# Nanobody variants against an IrrE N-terminal-like domain

A surface that mixes acidic, basic and hydrophobic side chains poses an awkward problem: a binder has to cover the greasy patches while giving each charge it encloses either a partner or access to water. The site reviewed here, on an IrrE N-terminal-like domain-containing protein from Eubacteriales, was such a surface, built from helices, strands and loops. All structures and binding changes were computed predictions, not laboratory measurements.

Target sequence: MDNYPDEYWYGLLLSKDSAARPLTSMQKSIIIKQSMQEAALQKEHIRKCFGDQPPESCLGRMGFDLKDDGREPMAAFLYMGLMEPDSKTVWINMTLISMVEHYMEVHMPEDISRRQKLREIVCWHELYHVIEECTPDIYTRNVRVPGRFLGMIPCCRKVEAASEIGAIHFSKLMSDVAFSPYIYTRYLMAAANQDLEVRYGH

Starting nanobody (VHH): EVQLVESGGGLVQPGGSLRLSCAASGFTFSSYPMSWVRQAPGKGLEWIGRISTDYFTEYNPSLQSLVTISRDNSKNTLYLQMNSLRAEDTATYYCARETLRFGAMAYWGQGTTVTVSS

Residues are numbered sequentially along each chain, not by an antibody scheme. Each mutant was made from, and compared with, the best design up to that point, called the reference.

## 1. Arg50Trp

Arg50Trp, in the binder's CDR2, ranked worse than the starting design, which remained the reference. Arg50 had formed a salt bridge with Glu160 on a target helix, whereas the tryptophan mutant could not be placed reliably on the target. Trading a complementary charge for a rigid, neutral ring was a plausible cause, though there were no dependable new contacts to confirm it.

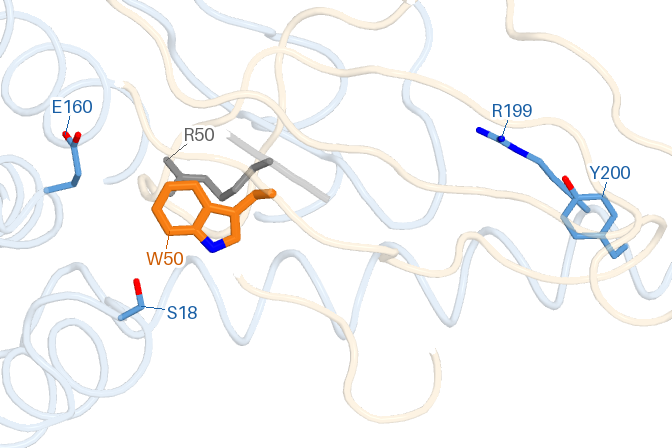
Arg50Trp is shown with the old side chain in gray, the new one in orange, and target residues Ser18, Glu160, Arg199 and Tyr200 in blue. Only one of the repeated predictions is pictured each time, with dashes for its possible hydrogen bonds; only those that persist from model to model count as bonds in the text.

## 2. Ser35Glu

Predicted affinity fell with Ser35Glu in CDR1, and the edit was dropped. The serine had made no consistent contact with the target, and the mutant's binding position was uncertain, so contacts did not explain the loss. A longer, charged side chain may have disturbed the nanobody's own packing.

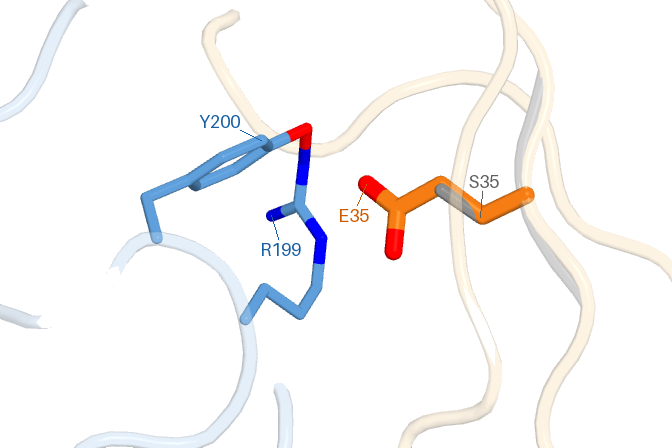
The Ser35Glu mutant is laid onto the earlier design's pose, beside target Arg199 and Tyr200.

## 3. Asp54Glu

Asp54Glu in CDR2 was predicted to boost binding, and this mutant became the reference. The aspartate had only grazed target Phe149, Cys156, Arg157 and Lys158, while the glutamate formed a salt bridge with Arg144 on a target strand. Since the charge was unchanged, the benefit probably came from the reach of an extra methylene group. Elsewhere, binder Trp47 gained contact with target Gly201, and binder Phe56 lost contact with target Arg148.

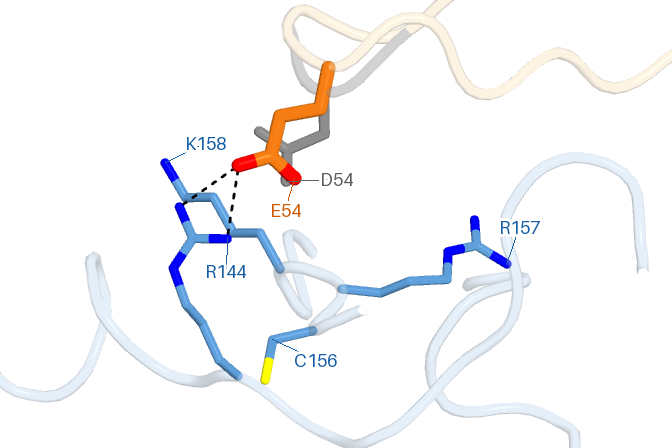
Asp54Glu is shown with target Arg144, Cys156, Arg157 and Lys158.

## 4. Gly103Glu

Gly103Glu in CDR3 left predicted affinity about the same and was not carried forward. The glycine had lightly brushed target Tyr200; the glutamate lay against target Lys16 and formed a salt bridge with it. The attraction may have been offset by the cost of stripping water from the charges, or by the loss of glycine's backbone freedom.

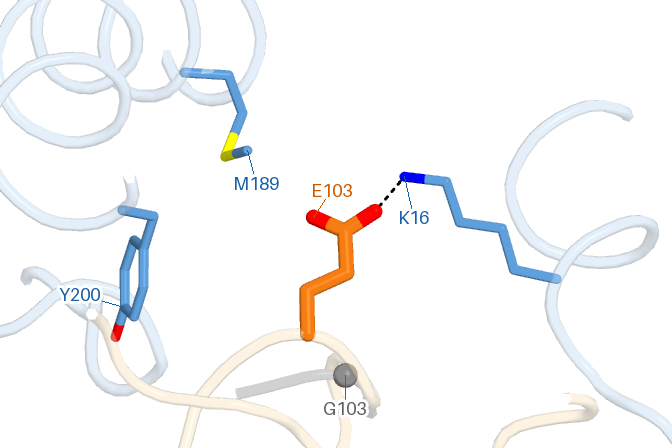
Gly103Glu appears alongside target Lys16, Met189 and Tyr200.

## 5. Arg101Ser

Arg101Ser in CDR3 came out ahead in the prediction and joined Asp54Glu in the reference. The arginine had looked well engaged, with salt bridges to target Glu126 and Glu164, a hydrogen bond to target His125, and packing against His125 and Glu164. Serine only skimmed these residues and target His129, and binder Trp47 also lost contact with target His202.

The contacts alone did not account for the gain. One reading is that fitting a large side chain among these helical residues cost more in strain or desolvation than its polar interactions returned.

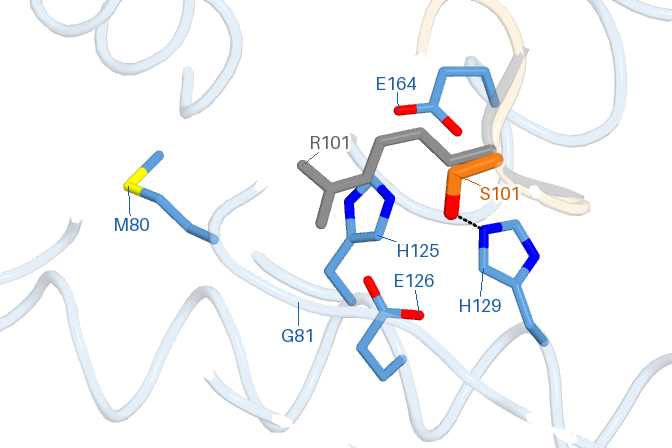
Arg101Ser is shown among target residues including His125, Glu126, His129 and Glu164.

## 6. Arg50Asp

Predicted affinity decreased sharply with Arg50Asp in CDR2, so the arginine stayed. The edit put a negative charge where the reference had a salt bridge to target Glu160, and no trustworthy binding arrangement emerged. Repulsion between the acids was a likely contributor. Together with the tryptophan mutant, this suggested that the site favored a positive partner for Glu160.

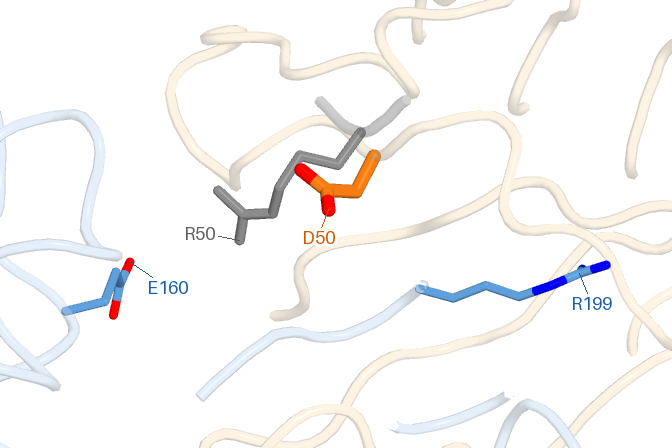
Arg50Asp is drawn with target Glu160 and Arg199.

## 7. Glu54Tyr

Glu54Tyr in CDR2 ranked far worse than the reference and was discarded. Tyrosine lacked the charge that had paired with target Arg144, and the prediction did not settle on a reliable complex. Across aspartate, glutamate and tyrosine, the simplest inference was that this position needed both negative charge and sufficient length, although the ring's bulk may also have mattered.

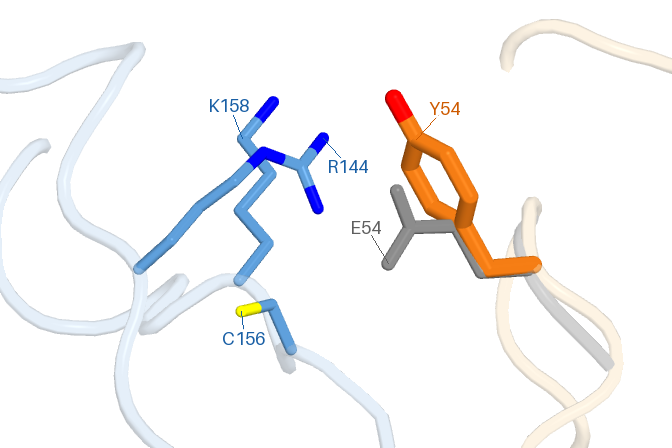
The Glu54Tyr mutant is superimposed on the earlier design's pose, with target Arg144, Cys156 and Lys158.

## 8. Glu58Asp

With Glu58Asp in CDR2, predicted affinity rose, and the reference became Asp54Glu + Glu58Asp + Arg101Ser. The glutamate had rested against Ser18 in a target loop and formed a salt bridge with target Arg21. The shorter aspartate exchanged these contacts for a hydrogen bond to Ser18, while binder Thr28 in CDR1 gained a hydrogen bond to target Asp86. The shorter acid may have let the nanobody seat more comfortably, but the local and distant effects could not be separated.

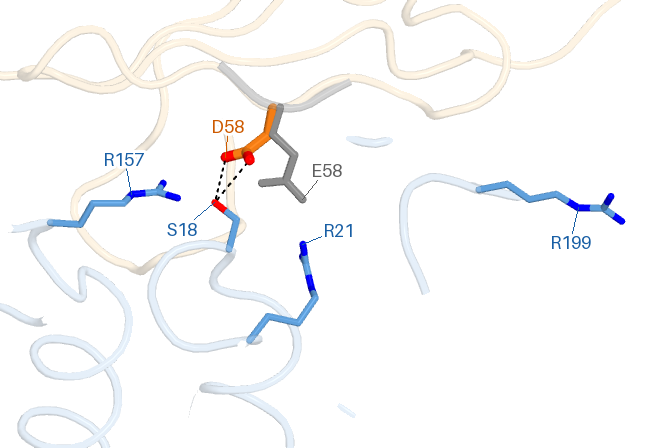
Glu58Asp is shown beside target Ser18, Arg21, Arg157 and Arg199.

## 9. Thr99Val

Thr99Val in CDR3 was predicted to diminish binding and was not kept. Both side chains packed against target Leu82, but the binder shifted. Its Leu100 gained a backbone hydrogen bond to target His129 and contact with target Glu164, and its Ser101 bonded to the backbone of target Gly81. Meanwhile, binder Phe102 came away from target Lys16, Asp17 and Glu160. Valine is close to threonine in size, so the hydroxyl may have helped hold the loop in a shape that seated Phe102.

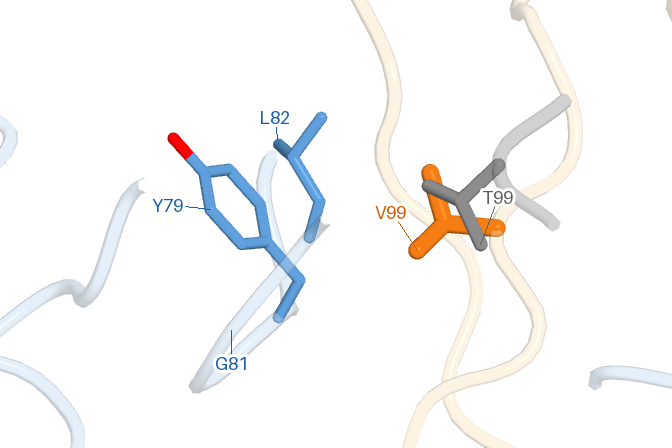
Thr99Val appears with target Tyr79, Gly81 and Leu82.

## 10. Thr99Trp

Thr99Trp came out behind in the prediction, leaving the reference unchanged. The indole kept the contact with target Leu82 and extended to target Met83 and His129. However, the binder again moved, and its Phe102 lost packing against target Asp17, Glu160 and Ala161. Both replacements for Thr99 thus loosened the same phenylalanine, suggesting that the arrangement of CDR3 mattered more than added hydrophobic contact here.

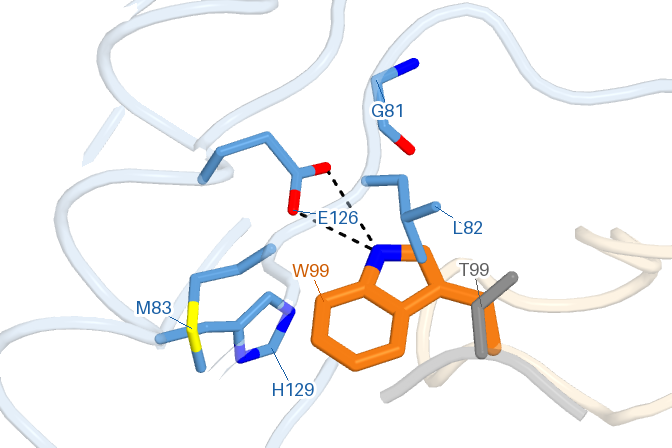
Thr99Trp is drawn among target Gly81, Leu82, Met83, Glu126 and His129.

## 11. Ser101His

Ser101His in CDR3 ranked worse, and serine was retained. Where serine had made only glancing contact, histidine packed against target His125, Glu126 and Glu164 and hydrogen-bonded to Glu126 and the backbone of target Gly81. As with arginine, richer contacts accompanied a poorer ranking. The series pointed to a preference for a small residue, perhaps because larger ones displaced water from the target's acids.

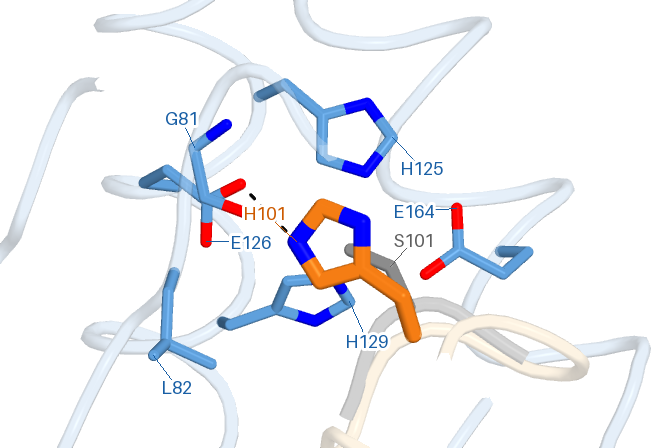
Ser101His is shown with target residues including Gly81, His125, Glu126 and Glu164.

## 12. Phe56Ala

Predicted affinity fell steeply with Phe56Ala in CDR2, and the edit was set aside. The phenyl ring had lain against Phe149, Cys155 and Arg157 on the target's strands, whereas alanine scarcely reached Arg157. An aromatic ring suits such a patch, since it can pack against another ring, a sulfur atom and the flank of an arginine. Losing that coverage probably explained the large decline.

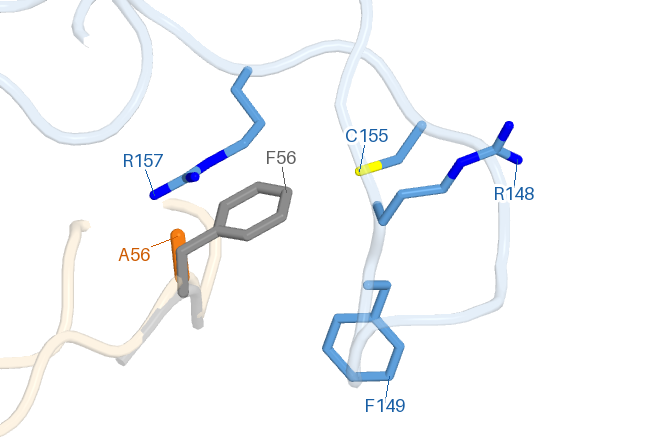
Phe56Ala appears beside target Arg148, Phe149, Cys155 and Arg157.

## 13. Arg97Tyr

Arg97Tyr in CDR3 came out far behind in the prediction and was not adopted. The salt bridge to target Glu84 gave way to packing against target Leu82, and the binder changed position. Its Tyr32 gained a hydrogen bond to the backbone of target Met83, and its Ser101 bonded to target His125, but binder Thr99 and Phe102 parted from target Leu82 and Lys16, respectively. Even separating the like charges of binder Glu98 and target Glu160 did not compensate. The arginine's salt bridge appeared to anchor the loop.

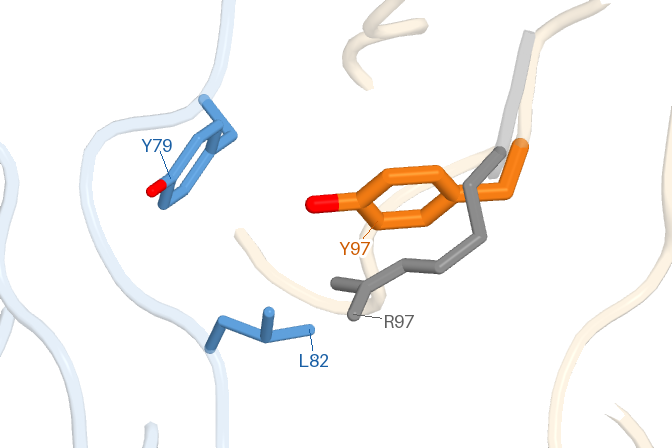
Arg97Tyr is shown with the old binder laid onto the new pose, near target Tyr79 and Leu82.

## 14. Ala106Asp

Ala106Asp in CDR3 was predicted to diminish binding, so alanine stayed. Aspartate preserved the backbone hydrogen bond to target Arg71 and the packing against target Tyr79 and Leu82, but brought a negative charge close to target Glu84. The neighboring binder residue, Tyr107, lost its hydrogen bond to Glu84 and its contact with Leu82. Repulsion probably unsettled this region, outweighing a new contact between binder Trp47 and target Arg199.

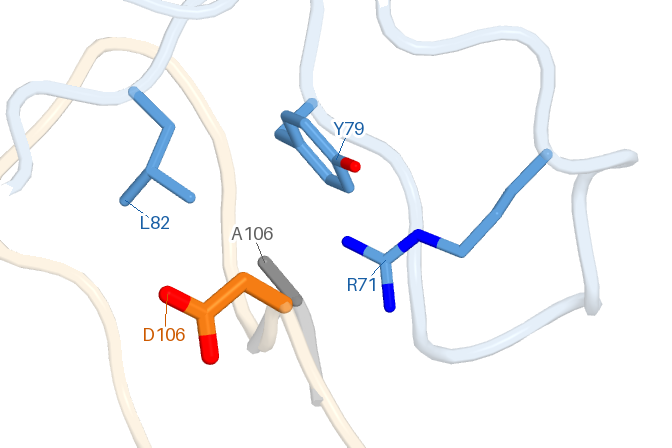
Ala106Asp is drawn with target Arg71, Tyr79 and Leu82.

## 15. Pro33His

Predicted affinity decreased with Pro33His in CDR1, and the reference stood. Proline had hardly touched target Glu160; histidine packed against it and formed a hydrogen bond, while binder Arg50 lost its salbridge to that acid. Histidine may therefore have displaced a better partner.

CDR3 contacts changed too. Binder Leu100 gained a backbone hydrogen bond to target His129, and binder Ser101 bonded to the target backbone at Gly81 and Leu82. Binder Thr99 left Leu82, and binder Glu98 no longer lay close to Glu160.

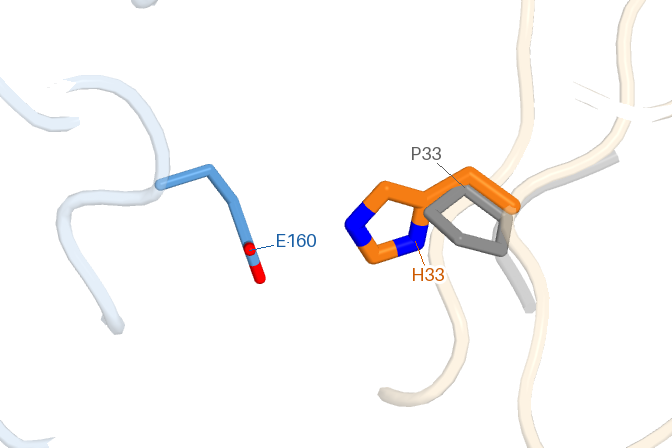
Pro33His is shown next to target Glu160.

## 16. Ala104Met

Ala104Met in CDR3 ranked about level with the reference and was not taken forward. Methionine turned a marginal contact with target Leu78 into fuller packing, and binder Ser101 gained a hydrogen bond to target His125. The position seemed to tolerate a larger hydrophobic residue, with any benefit perhaps cancelled by the cost of ordering a flexible side chain.

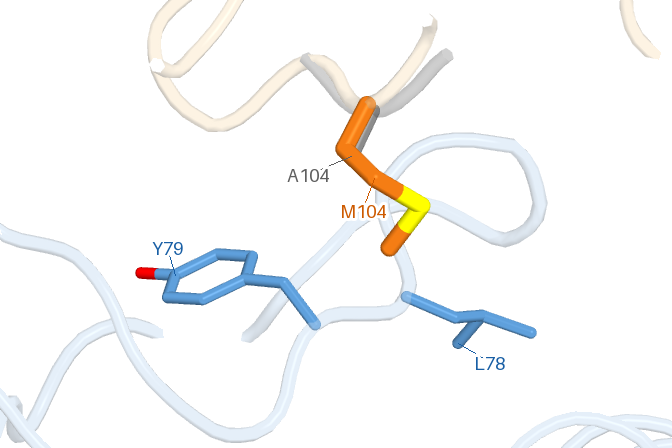
Ala104Met appears with target Leu78 and Tyr79.

## The best design and what the target favors

The best design was Asp54Glu + Glu58Asp + Arg101Ser. It ranked far better than the start, and its interface was predicted with confidence.

Final sequence: EVQLVESGGGLVQPGGSLRLSCAASGFTFSSYPMSWVRQAPGKGLEWIGRISTEYFTDYNPSLQSLVTISRDNSKNTLYLQMNSLRAEDTATYYCARETLSFGAMAYWGQGTTVTVSS

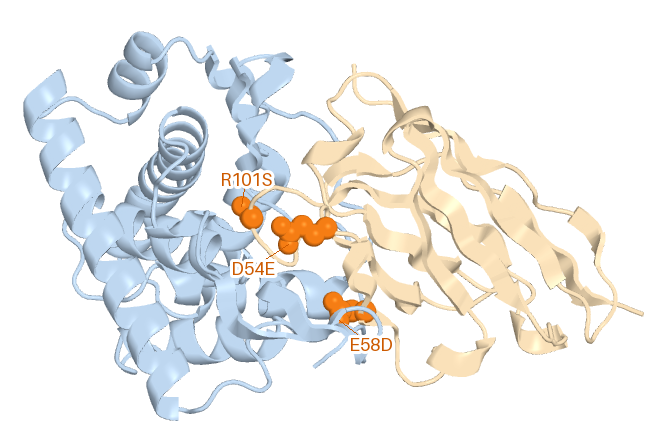
The whole final complex is shown with the target in pale blue, the binder in pale orange, and the side chains changed by Asp54Glu + Glu58Asp + Arg101Ser as orange spheres.

The predictions favored well-placed charge pairs: binder Arg50 with target Glu160, binder Arg97 with target Glu84, and an acid at binder position 54 long enough to reach target Arg144. At binder position 58 they preferred the shorter aspartate, hydrogen-bonded to target Ser18, and at 56 an aromatic ring covering target Phe149, Cys155 and Arg157.

In CDR3, they favored threonine at 99, a small residue at 101 and alanine over an acid at 106, while the edits at 103 and 104 made little difference. Binder Phe102 covered target Lys16, Asp17, Glu160 and Ala161; binder Tyr107 lay against target Arg71, Leu82 and Glu84; and framework Trp108 met target Met74 and Phe77. These aromatics were never edited, so their importance rested on modelled contacts alone.

The predictions argued against removing the anchoring charges or the Phe56 ring, adding acids near target Glu84 or Glu160, and introducing histidine at binder position 33 or glutamate at 35. Extra contacts were a poor guide by themselves, particularly when they came with bulk at binder position 101 or with a shift that loosened Phe102.